The binder, a nanobody, covers a mostly helical surface of a PRD domain-containing protein from Lactobacillus, where aromatic and aliphatic side chains lie among charged ones. All structures and binding outcomes here are computed predictions; none has been measured.

Target sequence: MQITNLISGIISIIQFQYKLTLDTNSFNYSRFITHLRILLVRLLRNHPNPNQKLDPSLLSFMKIKYNKAYDTAERIATYLHSKMGWTLDSDDKFYLVLHIFRVTSRQEK

Starting nanobody: QVQLVESGGGLVQSGDSLRLSCTASGRLSDMPDVGWYRQAPGKRRELVADISLSGKAIYADSVKGRFTISRDNTKDTVYLQMNSLKPEDTAVYYCNALGIRNLRDYWGKGTQVTVSS

Predicted structure:
Amino acid sequence: MQITNLISGIISIIQFQYKLTLDTNSFNYSRFITHLRILLVRLLRNHPNPNQKLDPSLLSFMKIKYNKAYDTAERIATYLHSKMGWTLDSDDKFYLVLHIFRVTSRQEK
Amino acid sequence: QVQLVESGGGLVQSGDSLRLSCTASGRLSDMPDVGWYRQAPGKRRELVADISLSGKAIYADSVKGRFTISRDNTKDTVYLQMNSLKPEDTAVYYCNALGIRNLRDYWGKGTQVTVSS
Repeated sequence: MQITNLISGIISIIQFQYKLTLDTNSFNYSRFITHLRILLVRLLRNHPNPNQKLDPSLLSFMKIKYNKAYDTAERIATYLHSKMGWTLDSDDKFYLVLHIFRVTSRQEK
Repeated sequence: QVQLVESGGGLVQSGDSLRLSCTASGRLSDMPDVGWYRQAPGKRRELVADISLSGKAIYADSVKGRFTISRDNTKDTVYLQMNSLKPEDTAVYYCNALGIRNLRDYWGKGTQVTVSS
């Protein structure tokens, strides 16, 4: 499976949305790639999520307060669905928003 | 304004176990991403283990099967059980938490783990 190609597409979406180039030598980038690979591998293996779910209000909070990261995560979700037929659940979206915010913090101008 | 305080580091021999603790000054249930990182001299800080609010843990390949991360939200504490320690595990170990309200990373000052042969 072409996880590397999906990662490249995701990085392109983030860089386009934020009008920036991520520093591939930074700790923040390495941390983001690590979490992203784990998400993609889980989706590829079709692992079910556990019964314990996050409070739905957390994702709503993220949409309002961190709108740009939330919109970027939604574009990534659409991209993954288009390429692989995967559907991200709300927990996956929440953590994707968190990781996008983390990797773009201090790099947005 | 979260403070993280690590403890449990020390000098041990190869094959020994250690348990690291990280206590947060804020509610751990408000921290959706909590984990342990380490930095050996001359190397980059790297992920060791991470645990979500739902209790899903991830591990670096180099520690899988030997280390276990857990969180106790009633004590606002995250643990790292390190078994079968190797000299390659020698590093400063840092606790990290992400605060949900401002999405800022908080870091502890670190605790030294030294594994002699």

Residues are numbered sequentially along each chain, not by an antibody scheme. Every mutation is in the binder, and each step is compared with the working design, the best so far.

At the start, the binder's CDR1 lies against target Phe94, Tyr95 and Arg102, and CDR2 meets His35 and Ile38. CDR3 reaches from target Arg31 to Tyr66, while the framework covers Phe27.

## Step 1: Position 105

D105H, in CDR3, ranks far lower. Binder Asp105 forms salt bridges with target Arg31 and Arg102, whereas the histidine variant cannot be placed with confidence. A mostly neutral ring is probably a poor substitute for a carboxylate between arginines.

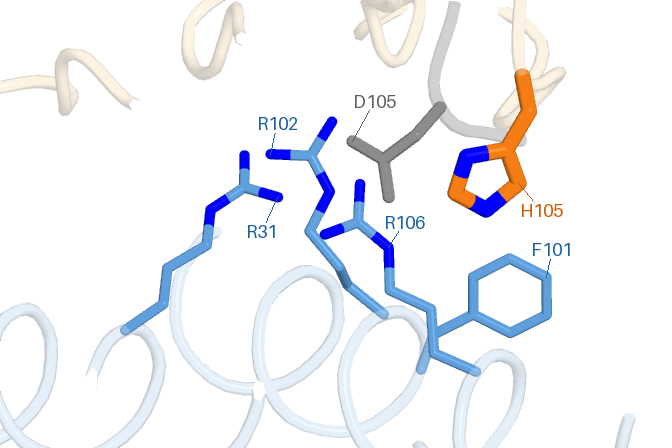
D105H near target Arg31, Phe101, Arg102 and Arg106, with the old side chain gray, the new one orange and target residues blue. The close-ups each come from a single predicted structure, whose polar contacts are dashed; the text follows the consensus of the predictions, so the two can differ.

## Step 2: Position 32

P32A, in CDR1, leaves the ranking about level. Proline rests on target Phe94, Tyr95 and Leu98, and its backbone hydrogen-bonds to Tyr95. Alanine keeps only Phe94, but binder Asp33 now leans on Tyr95, perhaps compensating. The working design is unchanged.

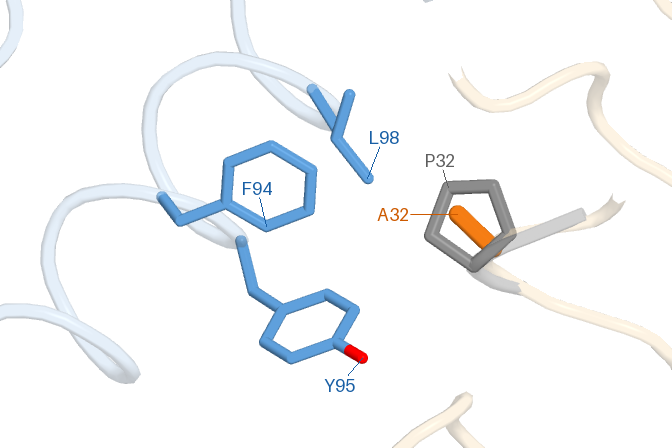
P32A with target Phe94, Tyr95 and Leu98.

## Step 3: Positions 102 and 103

N102S/L103M, in CDR3, has little predicted effect and is set aside. Serine loses asparagine's backbone hydrogen bond to target Tyr66. Methionine, similarly hydrophobic to leucine, covers the same target patch of Met62, Tyr66, Leu98 and Phe101.

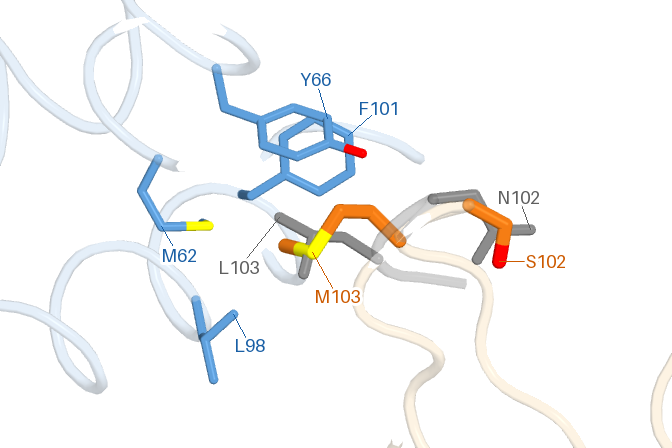
N102S/L103M with target Met62, Tyr66, Leu98 and Phe101.

## Step 4: Positions 33 and 53

D33P/L53V ranks about the same and is not kept. Proline trades the salt bridge to target Arg102 for packing on Tyr95, while valine preserves leucine's contacts in CDR2. Binder Ser54 and Lys56 gain polar links to target Asp91, which may offset the loss.

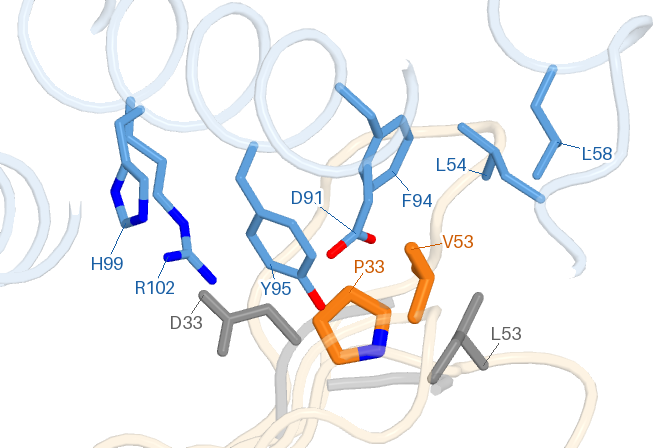
D33P/L53V with target Leu54, Asp91, Tyr95 and Arg102.

## Step 5: Positions 50 and 98

D50E/L98E is expected to leave affinity about unchanged. In CDR2, Glu50 retains aspartate's hydrogen bond to target His35. In CDR3, Glu98 replaces packing on target Arg102 with a salt bridge. Binder Leu53 meanwhile loses its backbone bond to target Tyr95, and neither mutation is retained.

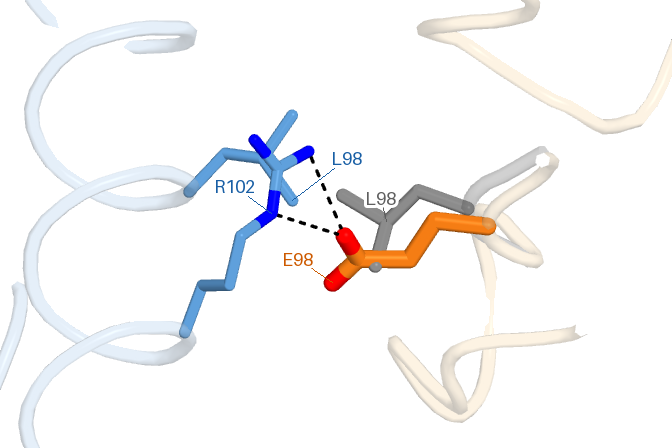
L98E with target Leu98 and Arg102.

## Step 6: Positions 32 and 101

The predicted effect of P32M/R101I is negative. Binder Pro32 sits against the target's aromatic rings, and the backbone of binder Arg101 bonds to target Lys65 and Tyr66. The variant has no reliable pose, and either mutation could be responsible.

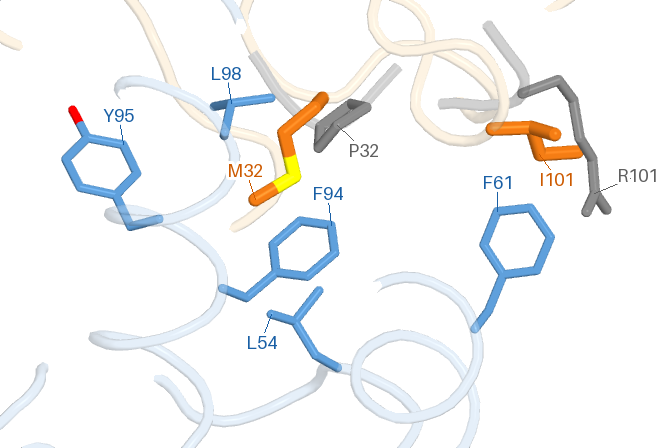
P32M/R101I with target Phe61, Phe94, Tyr95 and Leu98.

## Step 7: Positions 50 and 54

D50L/S54A, in CDR2, ranks lower. Its placement on the target is uncertain. Leucine cannot supply the hydrogen bond to target His35 that aspartate and glutamate both make. That seems the likelier cause, since binder Ser54 only grazes the target, but the mutations are not separated.

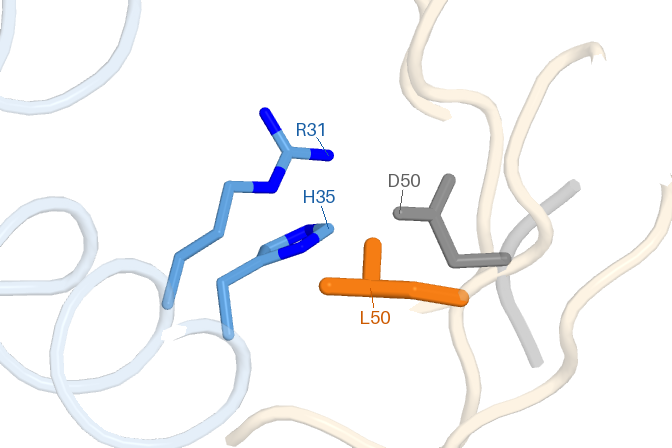
D50L with target Arg31 and His35.

## Step 8: Position 103

L103R is expected to enhance affinity and enters the working design. Arginine gives up leucine's contacts with target Met62 and Leu98, keeps Tyr66 and Phe101, and hydrogen-bonds to the backbone of Lys65. Its long stem and polar tip appear to suit this patch. Binder Ile100 takes over contact with target Met62.

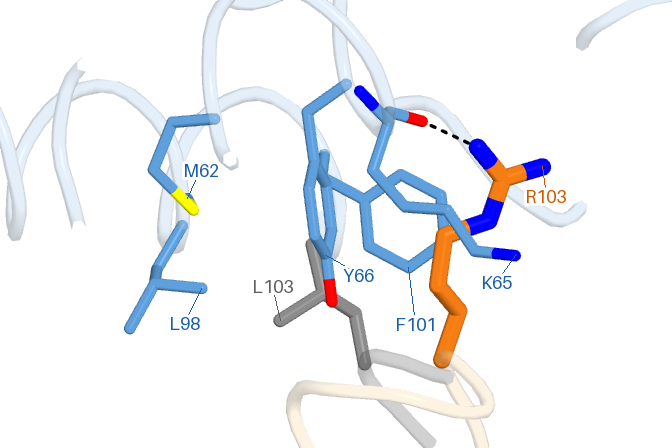
L103R with target Met62, Lys65, Tyr66, Leu98 and Phe101.

## Step 9: Positions 33 and 53

D33N/L53N has a strongly negative predicted effect. No dependable pose remains to show the former salt bridge to target Arg102 or backbone bond to Tyr95. Because step 4 tolerates losing that bridge, charge alone is an incomplete explanation; making binder position 53 polar may also matter.

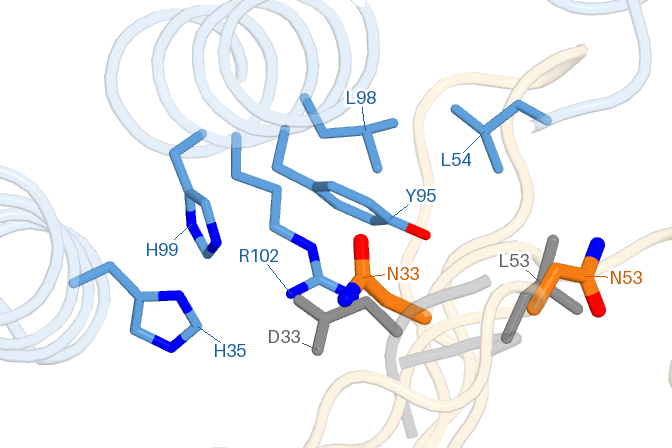
D33N/L53N with target Leu54, Tyr95, His99 and Arg102.

## Step 10: Position 99

G99M, in CDR3, ranks lower. Glycine just brushes target Tyr66, and methionine finds no stable partner. Binder Ile100 loses its packing on Tyr66 and binder Arg103 its bond to target Lys65, suggesting that the loop's shape depends on glycine's small size or flexibility.

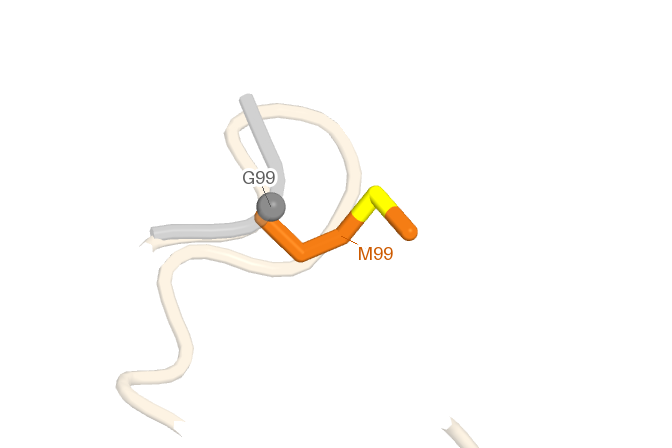
G99M, with no target residue near enough to draw.

## Step 11: Positions 33 and 100

With D33E/I100L the predicted effect is positive, and both are carried forward. The longer glutamate keeps the salt bridge to target Arg102 and adds hydrogen bonds to His35 and His99. In CDR3, leucine matches isoleucine's contacts with target Phe61, Met62, Tyr66 and Phe94. The new contacts point to glutamate's reach, though neither mutation is tested alone.

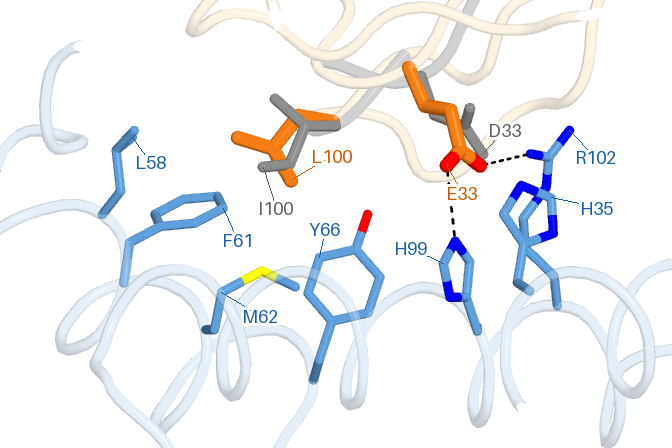
D33E/I100L with target His35, Phe61, Met62, Tyr66, His99 and Arg102.

## Step 12: Positions 33 and 105

E33T/D105T is expected to reduce affinity sharply. Both original carboxylates pair with target Arg102, and binder Asp105 also with target Arg31. With short, neutral threonines, the complex cannot be modelled confidently. This agrees with step 1, though each mutation's share is unknown.

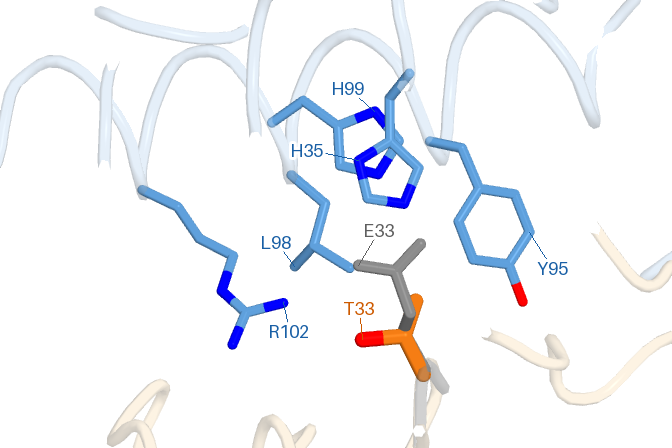
E33T laid onto the earlier design's pose, with target His35, His99 and Arg102.

## Step 13: Position 56

K56R, in CDR2, barely moves the ranking and is not adopted. Lysine hydrogen-bonds to target Asn49 but lies near the like-charged Arg42. Arginine instead rests on target Pro50 and Asn51, apparently an even trade.

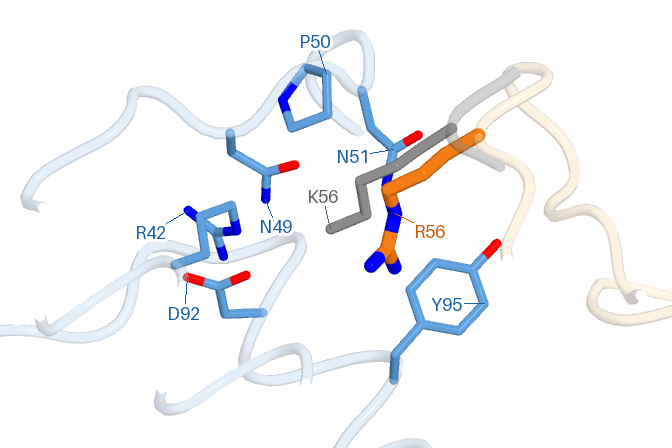
K56R with target Arg42, Asn49, Pro50 and Asn51.

## Step 14: Position 96

For N96Y, in CDR3, the predicted effect is negative. Asparagine hydrogen-bonds to target Arg102, which tyrosine scarcely reaches. Binder Glu33 also loses its bond to target His99, so the bulky ring may disturb the surrounding polar network.

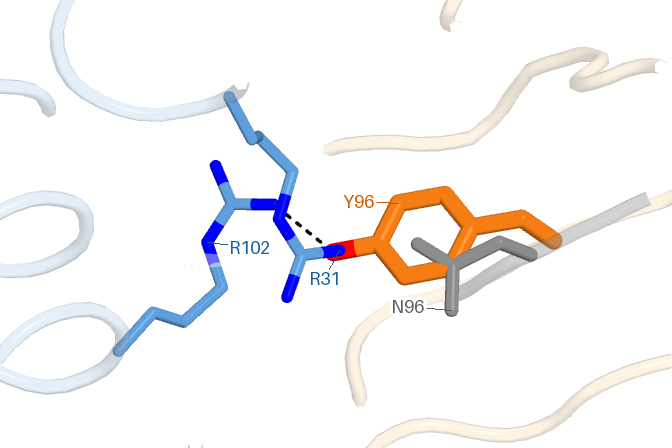
N96Y with target Arg31 and Arg102.

## Step 15: Position 103

R103D ranks lower. Aspartate turns a like-charge pairing with target Lys65 into a salt bridge, but loses the bond to its backbone and the packing on Tyr66. Leucine, methionine and arginine all cover that ring, so reach and packing seem to matter more than matching charge.

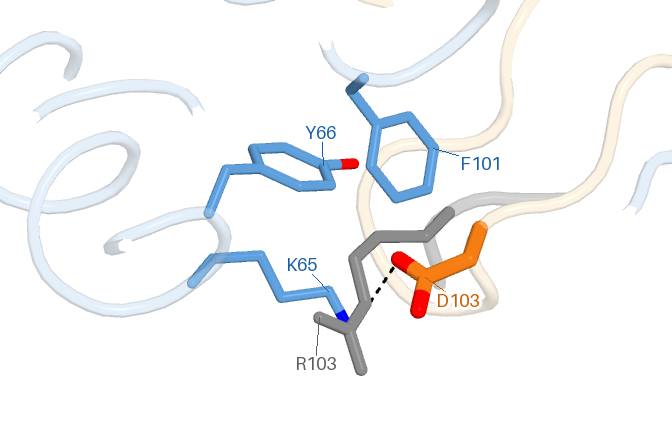
R103D with target Lys65, Tyr66 and Phe101.

## Step 16: Position 32

P32A now ranks higher and joins the working design. Of proline's partners, alanine keeps only target Leu98. Elsewhere, binder Leu47, Ile58 and Leu100 gain packing on target His35, Tyr95 and Leu58, respectively. The smaller residue may let the interface resettle. Since it makes little difference in step 2, its value evidently depends on the surrounding sequence.

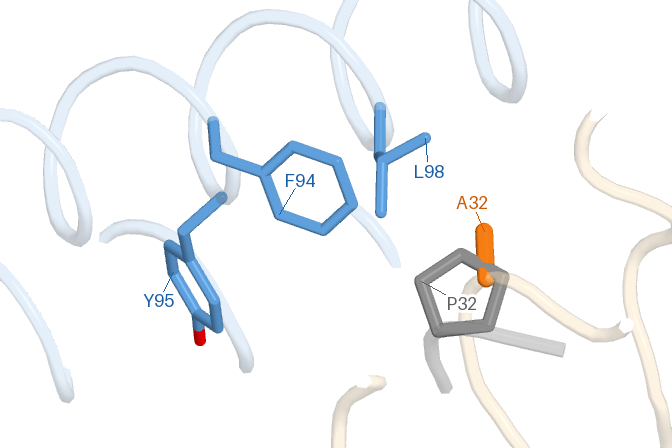
P32A with target Phe94, Tyr95 and Leu98.

## Step 17: Positions 58 and 97

I58T/A97N ranks far lower. In CDR2, isoleucine lies against target His35, Ile38 and Tyr95, while Ala97 in CDR3 hardly contacts the target. The variant's position is unresolved, so the contacts cannot explain the drop.

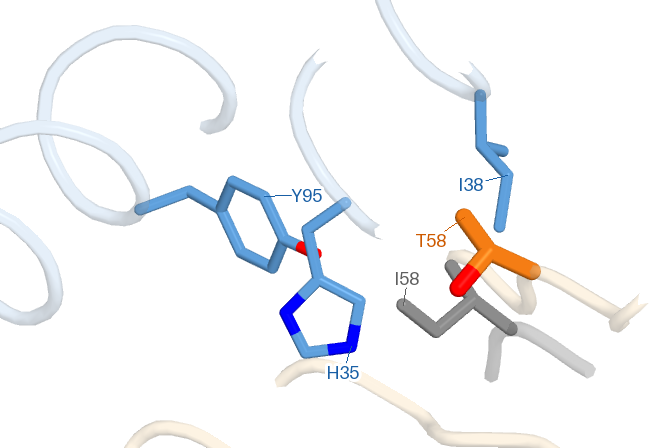
I58T with target His35, Ile38 and Tyr95.

## Step 18: Positions 58 and 101

The predicted effect of I58M/R101Q is neutral, and the working design stands. Methionine keeps target Ile38 and Tyr95 but loses His35. Glutamine reproduces arginine's packing on target Phe61 and backbone bond to Lys65, suggesting that this position needs no positive charge.

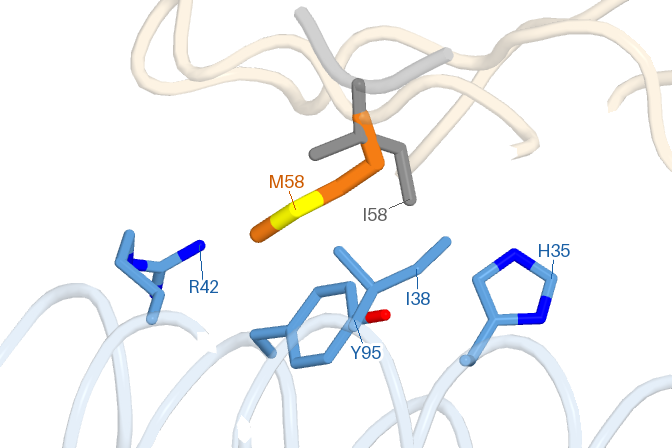
I58M with target His35, Ile38, Arg42 and Tyr95.

## Step 19: Positions 56 and 58

K56R/I58T is expected to enhance affinity, and both mutations are kept. Lysine by now pairs with target Asp91. Arginine retains that bridge, adds one to Asp92, bonds to the Asp91 backbone and lies on Tyr95, although Arg42 remains close. Threonine keeps target His35 and Ile38 but releases Tyr95, possibly making room for arginine. K56R alone is neutral on an earlier design, so neither mutation can claim the gain. Threonine's success here also casts suspicion on A97N in step 17.

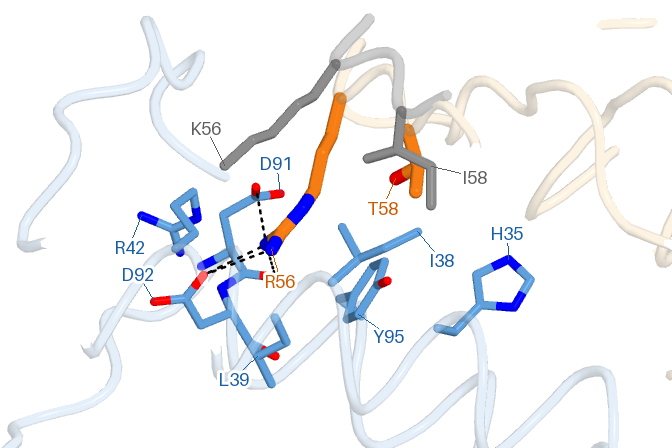
K56R/I58T with target His35, Ile38, Arg42, Asp91, Asp92 and Tyr95.

## The final design

The best design combines P32A/D33E/K56R/I58T/I100L/L103R. It ranks far higher than the start, with a confidently predicted interface.

Final sequence: QVQLVESGGGLVQSGDSLRLSCTASGRLSDMAEVGWYRQAPGKRRELVADISLSGRATYADSVKGRFTISRDNTKDTVYLQMNSLKPEDTAVYYCNALGLRNRRDYWGKGTQVTVSS

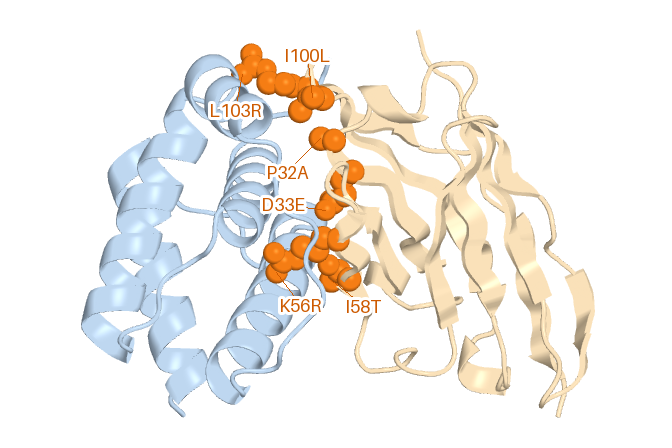
The final complex, with the target pale blue, the binder pale orange and side chains that differ from the start as orange spheres.

## What the target wants

Around target Arg31, His35, His99 and Arg102, the predictions favor acidic and polar partners: binder Asp105, Glu33, a carboxylate at 50 and the compact Asn96.

Near target Phe61 and Tyr66, they favor an aliphatic residue at binder position 100 and arginine at 103, with glycine at 99 and CDR3 backbone bonds to target Lys65 and Tyr66. Binder Arg56, together with Thr58, suits target Asp91, Asp92 and Tyr95, and alanine at 32 helps in the later sequence. Framework Tyr37, Arg45 and Trp107 cover target Phe27 but are never varied.

The predictions argue against removing the charge at binder position 105, adding bulk at 96 or 99, and shortening 103 to aspartate. Leucine at 50 and asparagine at 53 or 97 are also suspect, though each appears only in a pair. An added salt bridge is not enough if packing and backbone bonds are lost to make it.